# Side-chain swaps in an antibody Fv against ester cyclase

Target, ester cyclase: MSTDENKLLVRDFVGRVINDRDLDAAHTYVAEDVVEQVPFPGQGPGLSGLKDVLRGLFVAFPDMHWTIDEQMAEADKVLTRFTWTGTHDGEFFGVPASGRTVSVWGMVIDRIEHGRIKDTRILMDALGLMRQVGA

Starting Fv, numbered sequentially along each chain: VH: QVQLVQSGAEVKKPGASVKVSCKAFGYKFKEYYIHWVRQAPGQGLEWVGWIIPLSGDTNYAQKFQGRVTMTRDTSISTAYMELSRLRSDDTAVYYCARSEDPRYRFDIWGQGTMVTVSS VL: DIQMTQSPSSVSASVGDRVTIACRASESIYNRLNWYQQRPGKAPQLLIYAASNLESGVPSRFSGSGSGTDFTLTINSLQPEDFATYYCQQHFRLPLTFGGGTKLEIK

The two are predicted to dock like this:
Amino acid sequence: MSTDENKLLVRDFVGRVINDRDLDAAHTYVAEDVVEQVPFPGQGPGLSGLKDVLRGLFVAFPDMHWTIDEQMAEADKVLTRFTWTGTHDGEFFGVPASGRTVSVWGMVIDRIEHGRIKDTRILMDALGLMRQVGA
Amino acid sequence: QVQLVQSGAEVKKPGASVKVSCKAFGYKFKEYYIHWVRQAPGQGLEWVGWIIPLSGDTNYAQKFQGRVTMTRDTSISTAYMELSRLRSDDTAVYYCARSEDPRYRFDIWGQGTMVTVSS
Amino acid sequence: DIQMTQSPSSVSASVGDRVTIACRASESIYNRLNWYQQRPGKAPQLLIYAASNLESGVPSRFSGSGSGTDFTLTINSLQPEDFATYYCQQHFRLPLTFGGGTKLEIK
């Protein structure tokens, strides 16, 4: 796939799986054995681990939305800089729902192999997120 | 200029099928979802489903599951919607519309295709 | 499915009037609501997205407000071209659903 097609693959993953909250579609964009280099606390391996993290986020922030601010791609890798927003309406790492809105900046690098995300690493402002929910 | 151009009006008998085309101009076809929305005469708007032109993946409203098939041909920037086992309450104008992101705002619509199912 | 209820179903008004159209969702959709205008015989056109953002090229006399379950489209100083049918649409959950529409007619 071209670098332009790799960017579109990642954009469609964000749109469908995250923003439309369609975890059943995740296998279309993500390899079963995907490697998360920077896992969330308690994240299990592979695609099932990724889906568990997203499911928890959807419970805590039912309106979670990722805005892609920019993308860069080289060879088999795509960098995506994003801002995600949401309303804290569910339990999040032991913090009961606060009703507060959050806005968090982050970046992810995805490596594409055979038309799917095979390797990923994410950095986001987790401290800022916990402060915004009142933790 | 960005536009979606649909095929012409169709008259069908109950039990038949119809296939409506939607050709994209002025933008990169693979970069946008294509939705189909229908409107019975004098009635409101009803979402039928979407297709992702890059992958060909689809999602249909449950009401149409098993009767609708959405496809595309990226070489000619064209999306298709086929509706089978037509009945009189399928009489409607069928629109295609695009959306660029998961918010599903439909910024560009086709002109509509009237499908009439004679009773 | 998320039901979208619009009121009123029709309203008569004069050029220069201010009109308010309501849309209610059967459950919270946060700000995931769009408004469309449909002139007779034409395809719908997007006016407002994410409850309150004006689409490029839409006159500033249109505004949207609300969040959660209750939303409002306001048209200040009606113009002749504003006599049309207006639809709200949620995109929080599939299937995407529309309100029943509000027909704005000349008095």

All structures and outcomes here come from computed predictions of the interface, not from binding measurements.

## Light-chain Y30R

Light-chain Tyr30, in CDR-L1, lay against target loop residues Pro62, Asp63 and Asp89 and strand residue Thr87, and hydrogen-bonded to Asp89. With arginine in its place, the modelled interface deteriorated sharply. No reliable binding mode emerged, perhaps because a flexible, charged chain cannot replace a flat ring here.

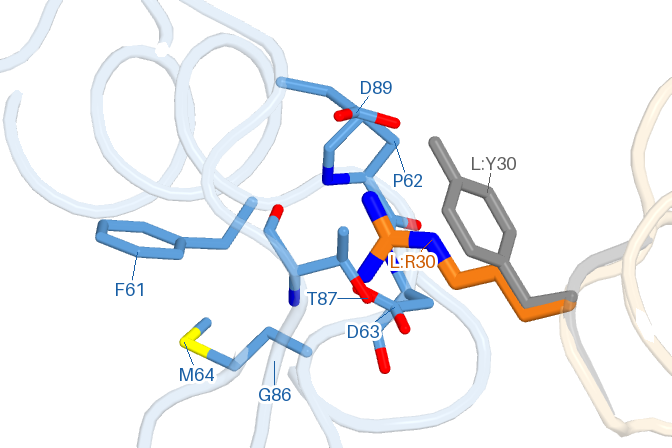
Light-chain Y30R overlaid on the earlier pose, with the old side chain gray, the new one orange, and target residues including Pro62, Asp63 and Asp89 blue. In every panel, a dashed line is a polar contact in that particular model; only those that persist from model to model count as bonds in the text.

## Light-chain Y30I

Isoleucine replaced the same tyrosine beside target Pro62 and Asp89. This design was a far poorer predicted binder than the starting Fv. Its placement was uncertain, suggesting that hydrophobicity alone does not satisfy this patch.

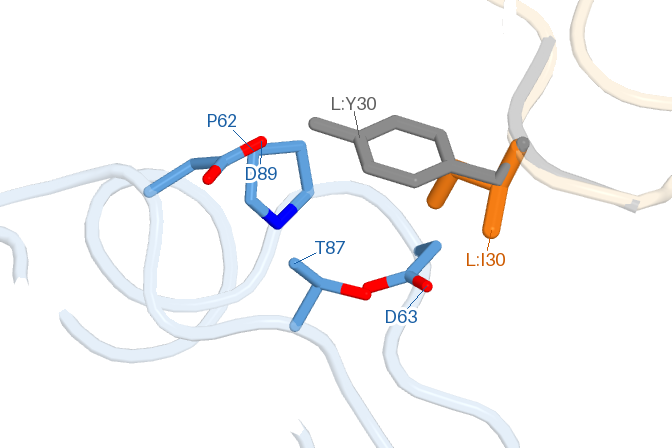
Light-chain Y30I overlaid on the earlier pose beside target Pro62, Asp63, Thr87 and Asp89.

## Heavy-chain I52Y

Heavy-chain Ile52, in CDR-H2, only grazed target Asp12, Arg16 and Tyr29. The swap to tyrosine was predicted to be severely damaging. No dependable complex was obtained; the larger ring may not fit against these helical residues.

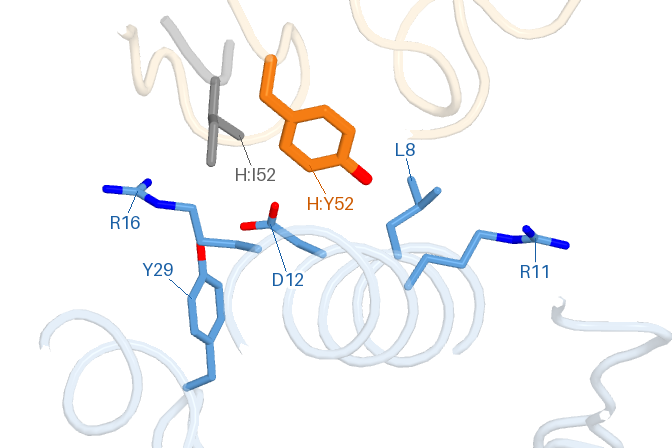
Heavy-chain I52Y near target Asp12, Arg16 and Tyr29.

## Heavy-chain T58A

Alanine replaced heavy-chain Thr58, a CDR-H2 residue in marginal contact with target Arg16. The swap was predicted to be tolerated but brought no gain and was not kept. Ala58 made no consistent target contact, so the position is probably peripheral.

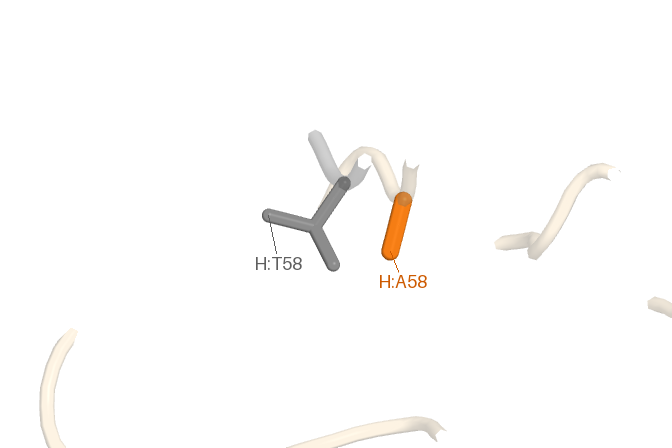
Heavy-chain T58A, with no target residue near enough to show.

## Light-chain Y30F

Phenylalanine retained the ring of light-chain Tyr30 without its hydroxyl, the likely hydrogen-bond donor to target Asp89. The design underperformed greatly in silico. It could not be placed reliably, which suggests that the hydroxyl matters even when the ring is present.

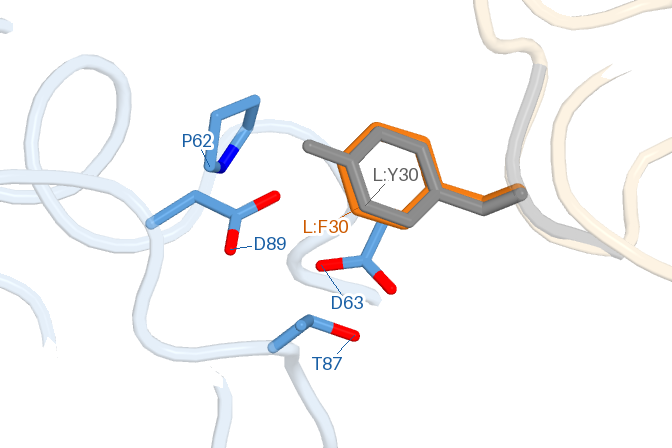
Light-chain Y30F superimposed on the earlier pose with target Pro62, Asp63, Thr87 and Asp89.

## Light-chain F92H

Light-chain Phe92, in CDR-L3, rested on target loop residues Arg21, Pro62 and Asp63, and its backbone hydrogen-bonded to Arg21. Histidine here was expected to reduce affinity substantially. The model gave no trustworthy arrangement, possibly because a smaller, more polar ring covers this surface poorly.

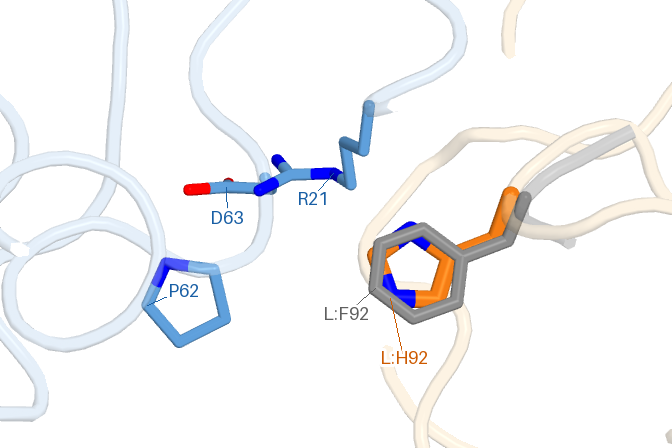
Light-chain F92H beside target Arg21, Pro62 and Asp63.

## Heavy-chain D57Y

Heavy-chain Asp57, in CDR-H2, formed a salt bridge with Arg16 on a target helix. Swapping it for tyrosine produced a much poorer predicted binder. The binding mode became uncertain, suggesting that the starting Fv relied on this charge pair.

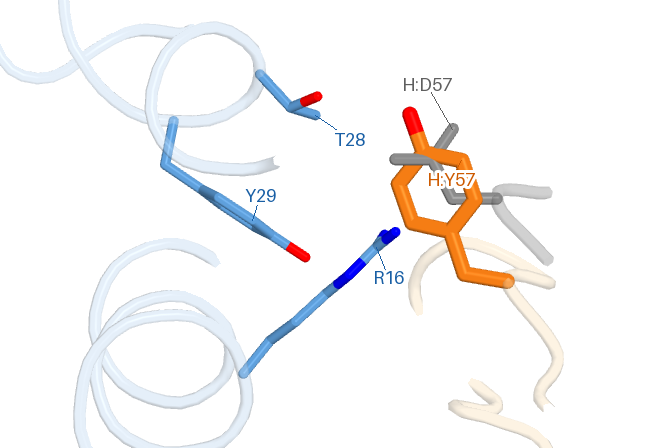
Heavy-chain D57Y with target Arg16, Thr28 and Tyr29.

## Light-chain R32Q

Glutamine replaced light-chain Arg32, in CDR-L1, which only brushed target Asp63, Met64 and His65. The modelled interface improved greatly, and this design became the running best.

Gln32 hydrogen-bonded to the backbone of target Asp63; a shorter, neutral amide probably fits this loop better than arginine. Heavy-chain contacts shifted too: Lys30 met target Leu8, Asp101 hydrogen-bonded to target Asn19, and Pro102 exchanged target His65 for Asp20, while Tyr104 lost its packing and hydrogen bond with Asp20. Some of the benefit may reflect this wider resettling.

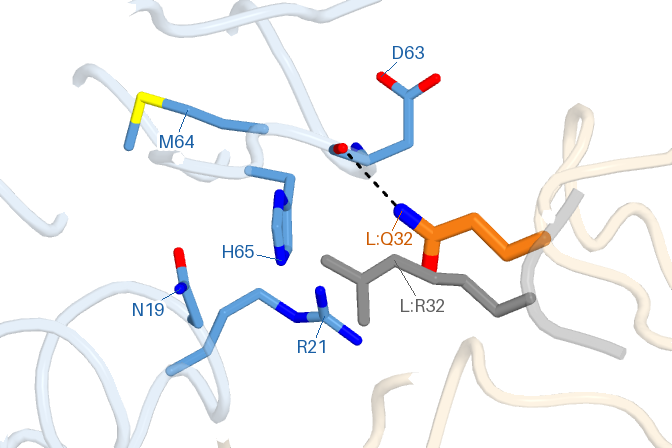
Light-chain R32Q near target Asp63, Met64 and His65.

## Light-chain Y30D

In the new running best, aspartate replaced light-chain Tyr30, which still covered target Pro62, Asp63, Thr87 and Asp89. The swap was predicted to be highly damaging. No credible complex resulted. Like the other replacements, aspartate lacks tyrosine's combination of ring and hydroxyl, and the target's nearby aspartates may also repel it.

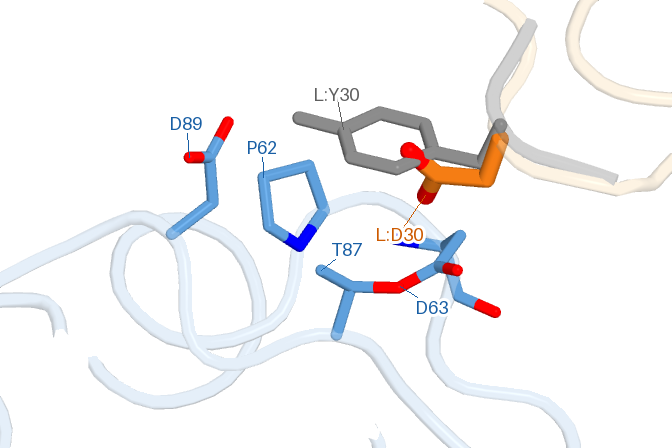
Light-chain Y30D overlaid on the earlier pose near target Pro62, Asp63, Thr87 and Asp89.

## Heavy-chain R103D

Heavy-chain Arg103, in CDR-H3, now hydrogen-bonded to the backbone of target Asn19 and lay against Asp20 in a salt bridge, although close to the target's like-charged Arg21. With aspartate here, the design fell far below the running best in silico. Its placement was unreliable. Any attraction to Arg21 apparently could not offset a shorter reach and a negative charge near Asp20.

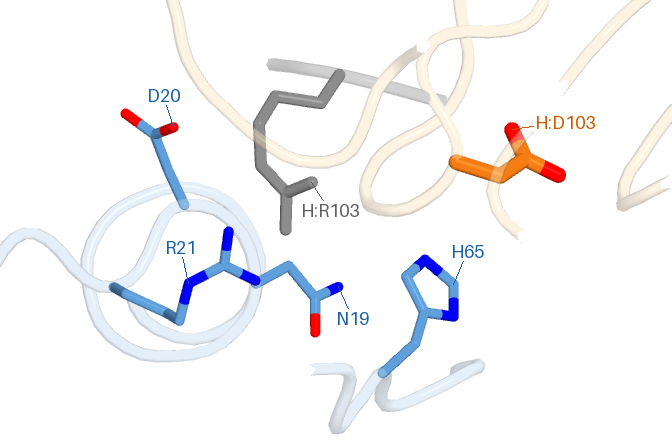
Heavy-chain R103D superimposed on the earlier pose with target Asn19, Asp20, Arg21 and His65.

## Heavy-chain R103F

Phenylalanine replaced the same arginine at target Asn19 and Asp20. A large reduction in affinity was expected. The Fv found no well-defined position, suggesting that uncharged bulk cannot substitute for arginine's polar interactions.

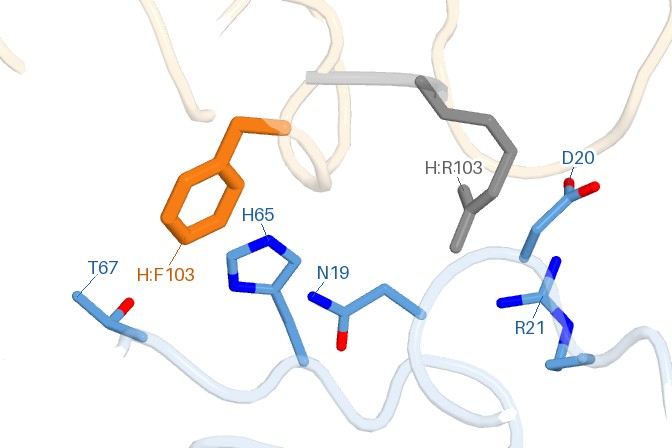
Heavy-chain R103F overlaid on the earlier pose beside target Asn19, Asp20, Arg21 and His65.

## Heavy-chain L54F

Heavy-chain Leu54, in CDR-H2, sat against Leu8 on the target's N-terminal helix. Phenylalanine was predicted to be advantageous, and it joined light-chain R32Q in the running best. The ring kept the Leu8 contact and also reached target Met1 and Glu5, probably burying more nonpolar surface.

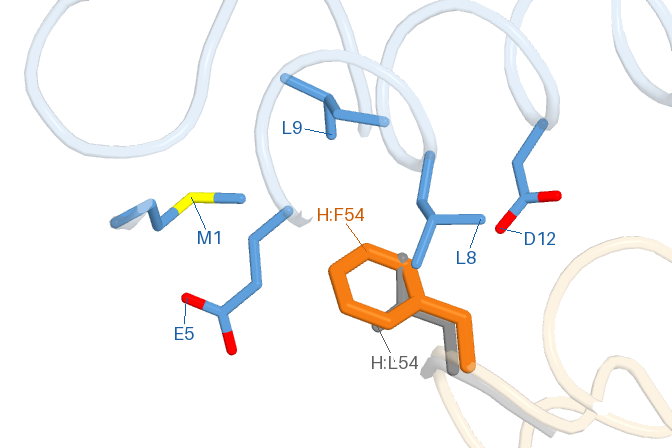
Heavy-chain L54F near target Met1, Glu5 and Leu8.

## Heavy-chain K30L

Heavy-chain Lys30, in CDR-H1, had initially formed a salt bridge with target Glu5 but now leaned on Leu8. Leucine left the modelled interface about as good as before and was not adopted. It also contacted Leu8, so an aliphatic chain seems sufficient here.

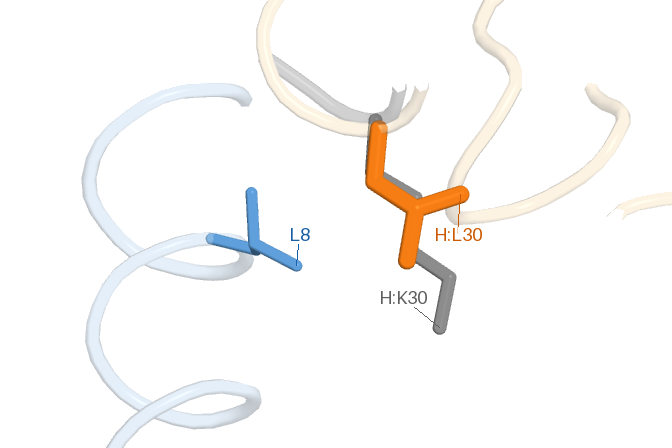
Heavy-chain K30L beside target Leu8.

## Heavy-chain D57Y on the updated design

Tyrosine again replaced heavy-chain Asp57, still paired with target Arg16. This time the swap was predicted to be tolerated, though it was not carried forward. Tyr57 gave up the salt bridge and settled against target Thr28. The retained swaps may have reduced reliance on the charge pair, but their separate roles in this were not tested.

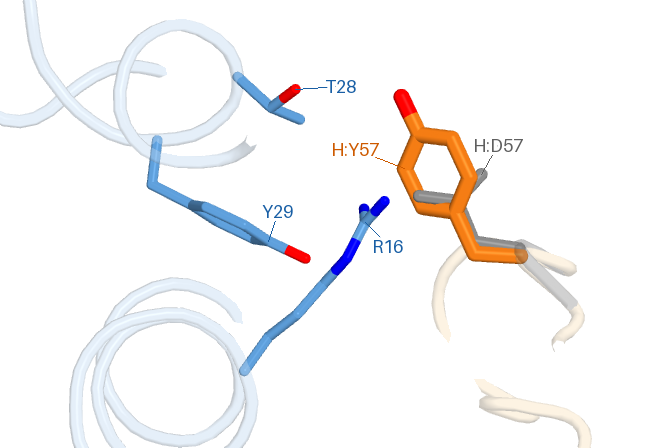
Heavy-chain D57Y near target Arg16, Thr28 and Tyr29.

## Light-chain L94I

Light-chain Leu94, in CDR-L3, made glancing contact with target Asp20. The isoleucine design roughly matched the running best in silico and did not replace it. Ile94 remained just as marginal, as seems reasonable for an isomer, and a new contact between heavy-chain Trp50 and target Arg16 brought no evident benefit.

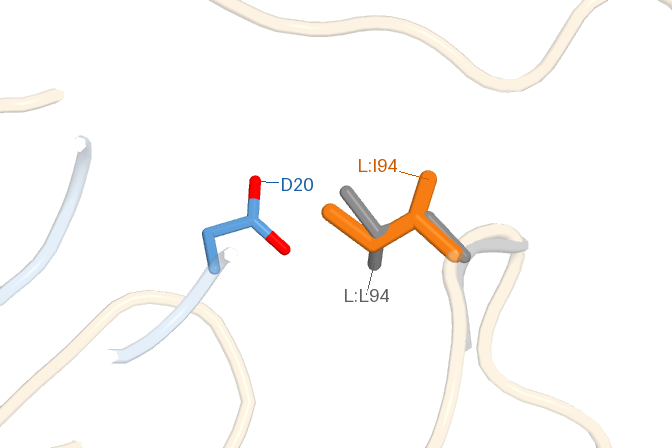
Light-chain L94I beside target Asp20.

## Heavy-chain R103E

Glutamate, longer than aspartate, replaced heavy-chain Arg103 at target Asn19 and Asp20. The modelled interface deteriorated severely, leaving no dependable contacts to inspect. Like aspartate and phenylalanine, glutamate has neither a positive charge nor a side-chain hydrogen-bond donor, which may explain their shared outcome.

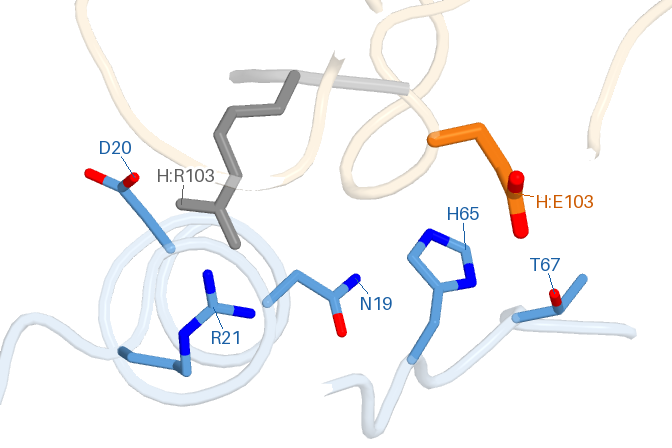
Heavy-chain R103E overlaid on the earlier pose with target Asn19, Asp20, Arg21 and His65.

## Heavy-chain P102G

Heavy-chain Pro102, in CDR-H3, nestled against target Gly15 and Asp20. Glycine was expected to leave affinity about unchanged and was not retained.

The Gly102 backbone hydrogen-bonded to target Asp20, as did heavy-chain Tyr33, while heavy-chain Glu31 and Asp101 gained contact with target Arg11 and Gly15, respectively. Heavy-chain Arg103 lost its packing and salt bridge with Asp20. The gains probably balanced the losses, implying that this salt bridge alone does not explain the preference for arginine.

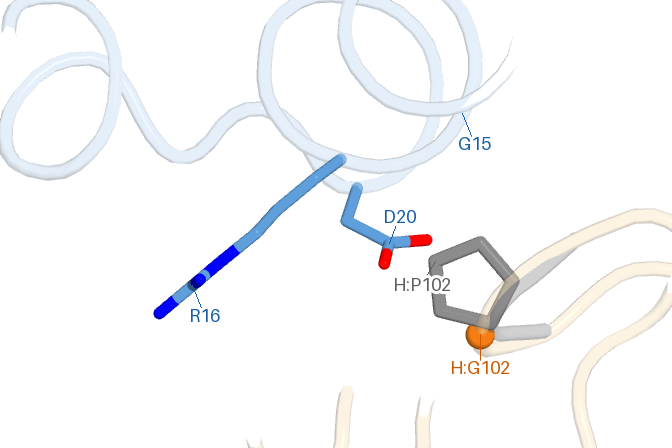
Heavy-chain P102G near target Gly15, Arg16 and Asp20.

## Light-chain R32Q/heavy-chain L54F

The best design overall carried these two swaps. It was a far better predicted binder than the starting Fv, and its interface was modelled with confidence.

Final Fv: VH: QVQLVQSGAEVKKPGASVKVSCKAFGYKFKEYYIHWVRQAPGQGLEWVGWIIPFSGDTNYAQKFQGRVTMTRDTSISTAYMELSRLRSDDTAVYYCARSEDPRYRFDIWGQGTMVTVSS VL: DIQMTQSPSSVSASVGDRVTIACRASESIYNQLNWYQQRPGKAPQLLIYAASNLESGVPSRFSGSGSGTDFTLTINSLQPEDFATYYCQQHFRLPLTFGGGTKLEIK

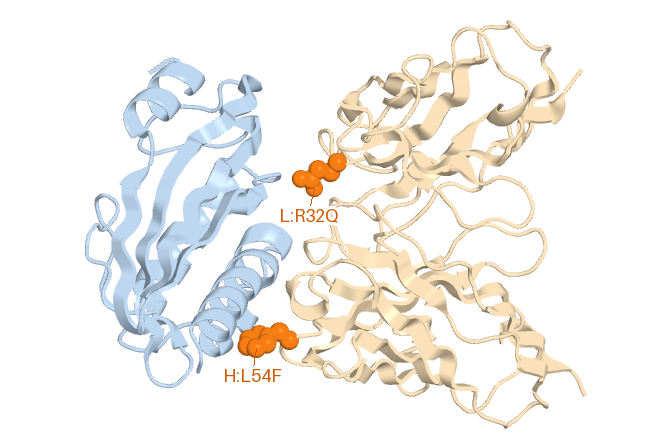
The final complex, with the target pale blue, the Fv pale orange, and light-chain R32Q and heavy-chain L54F as orange spheres.

## What the predictions favor

Around target Pro62 and Asp63, the predictions favor light-chain Tyr30, whose ring and hydroxyl extend to Asp89, the nonpolar ring of light-chain Phe92, and a neutral amide at light-chain position 32 that can reach the target backbone. Along the target's helices, they favor an aromatic ring at heavy-chain position 54 over Leu8, and the long, positive hydrogen-bond donor of heavy-chain Arg103 at Asn19 and Asp20.

Heavy-chain Asp57 suits target Arg16, although it became replaceable by tyrosine in the improved design. Heavy-chain positions 30, 58 and 102 and light-chain position 94 each accepted the one swap tried, without gain. The predictions argue against replacing light-chain Tyr30, putting histidine at light-chain position 92, enlarging heavy-chain Ile52 to tyrosine, or placing an acid or phenylalanine at heavy-chain position 103.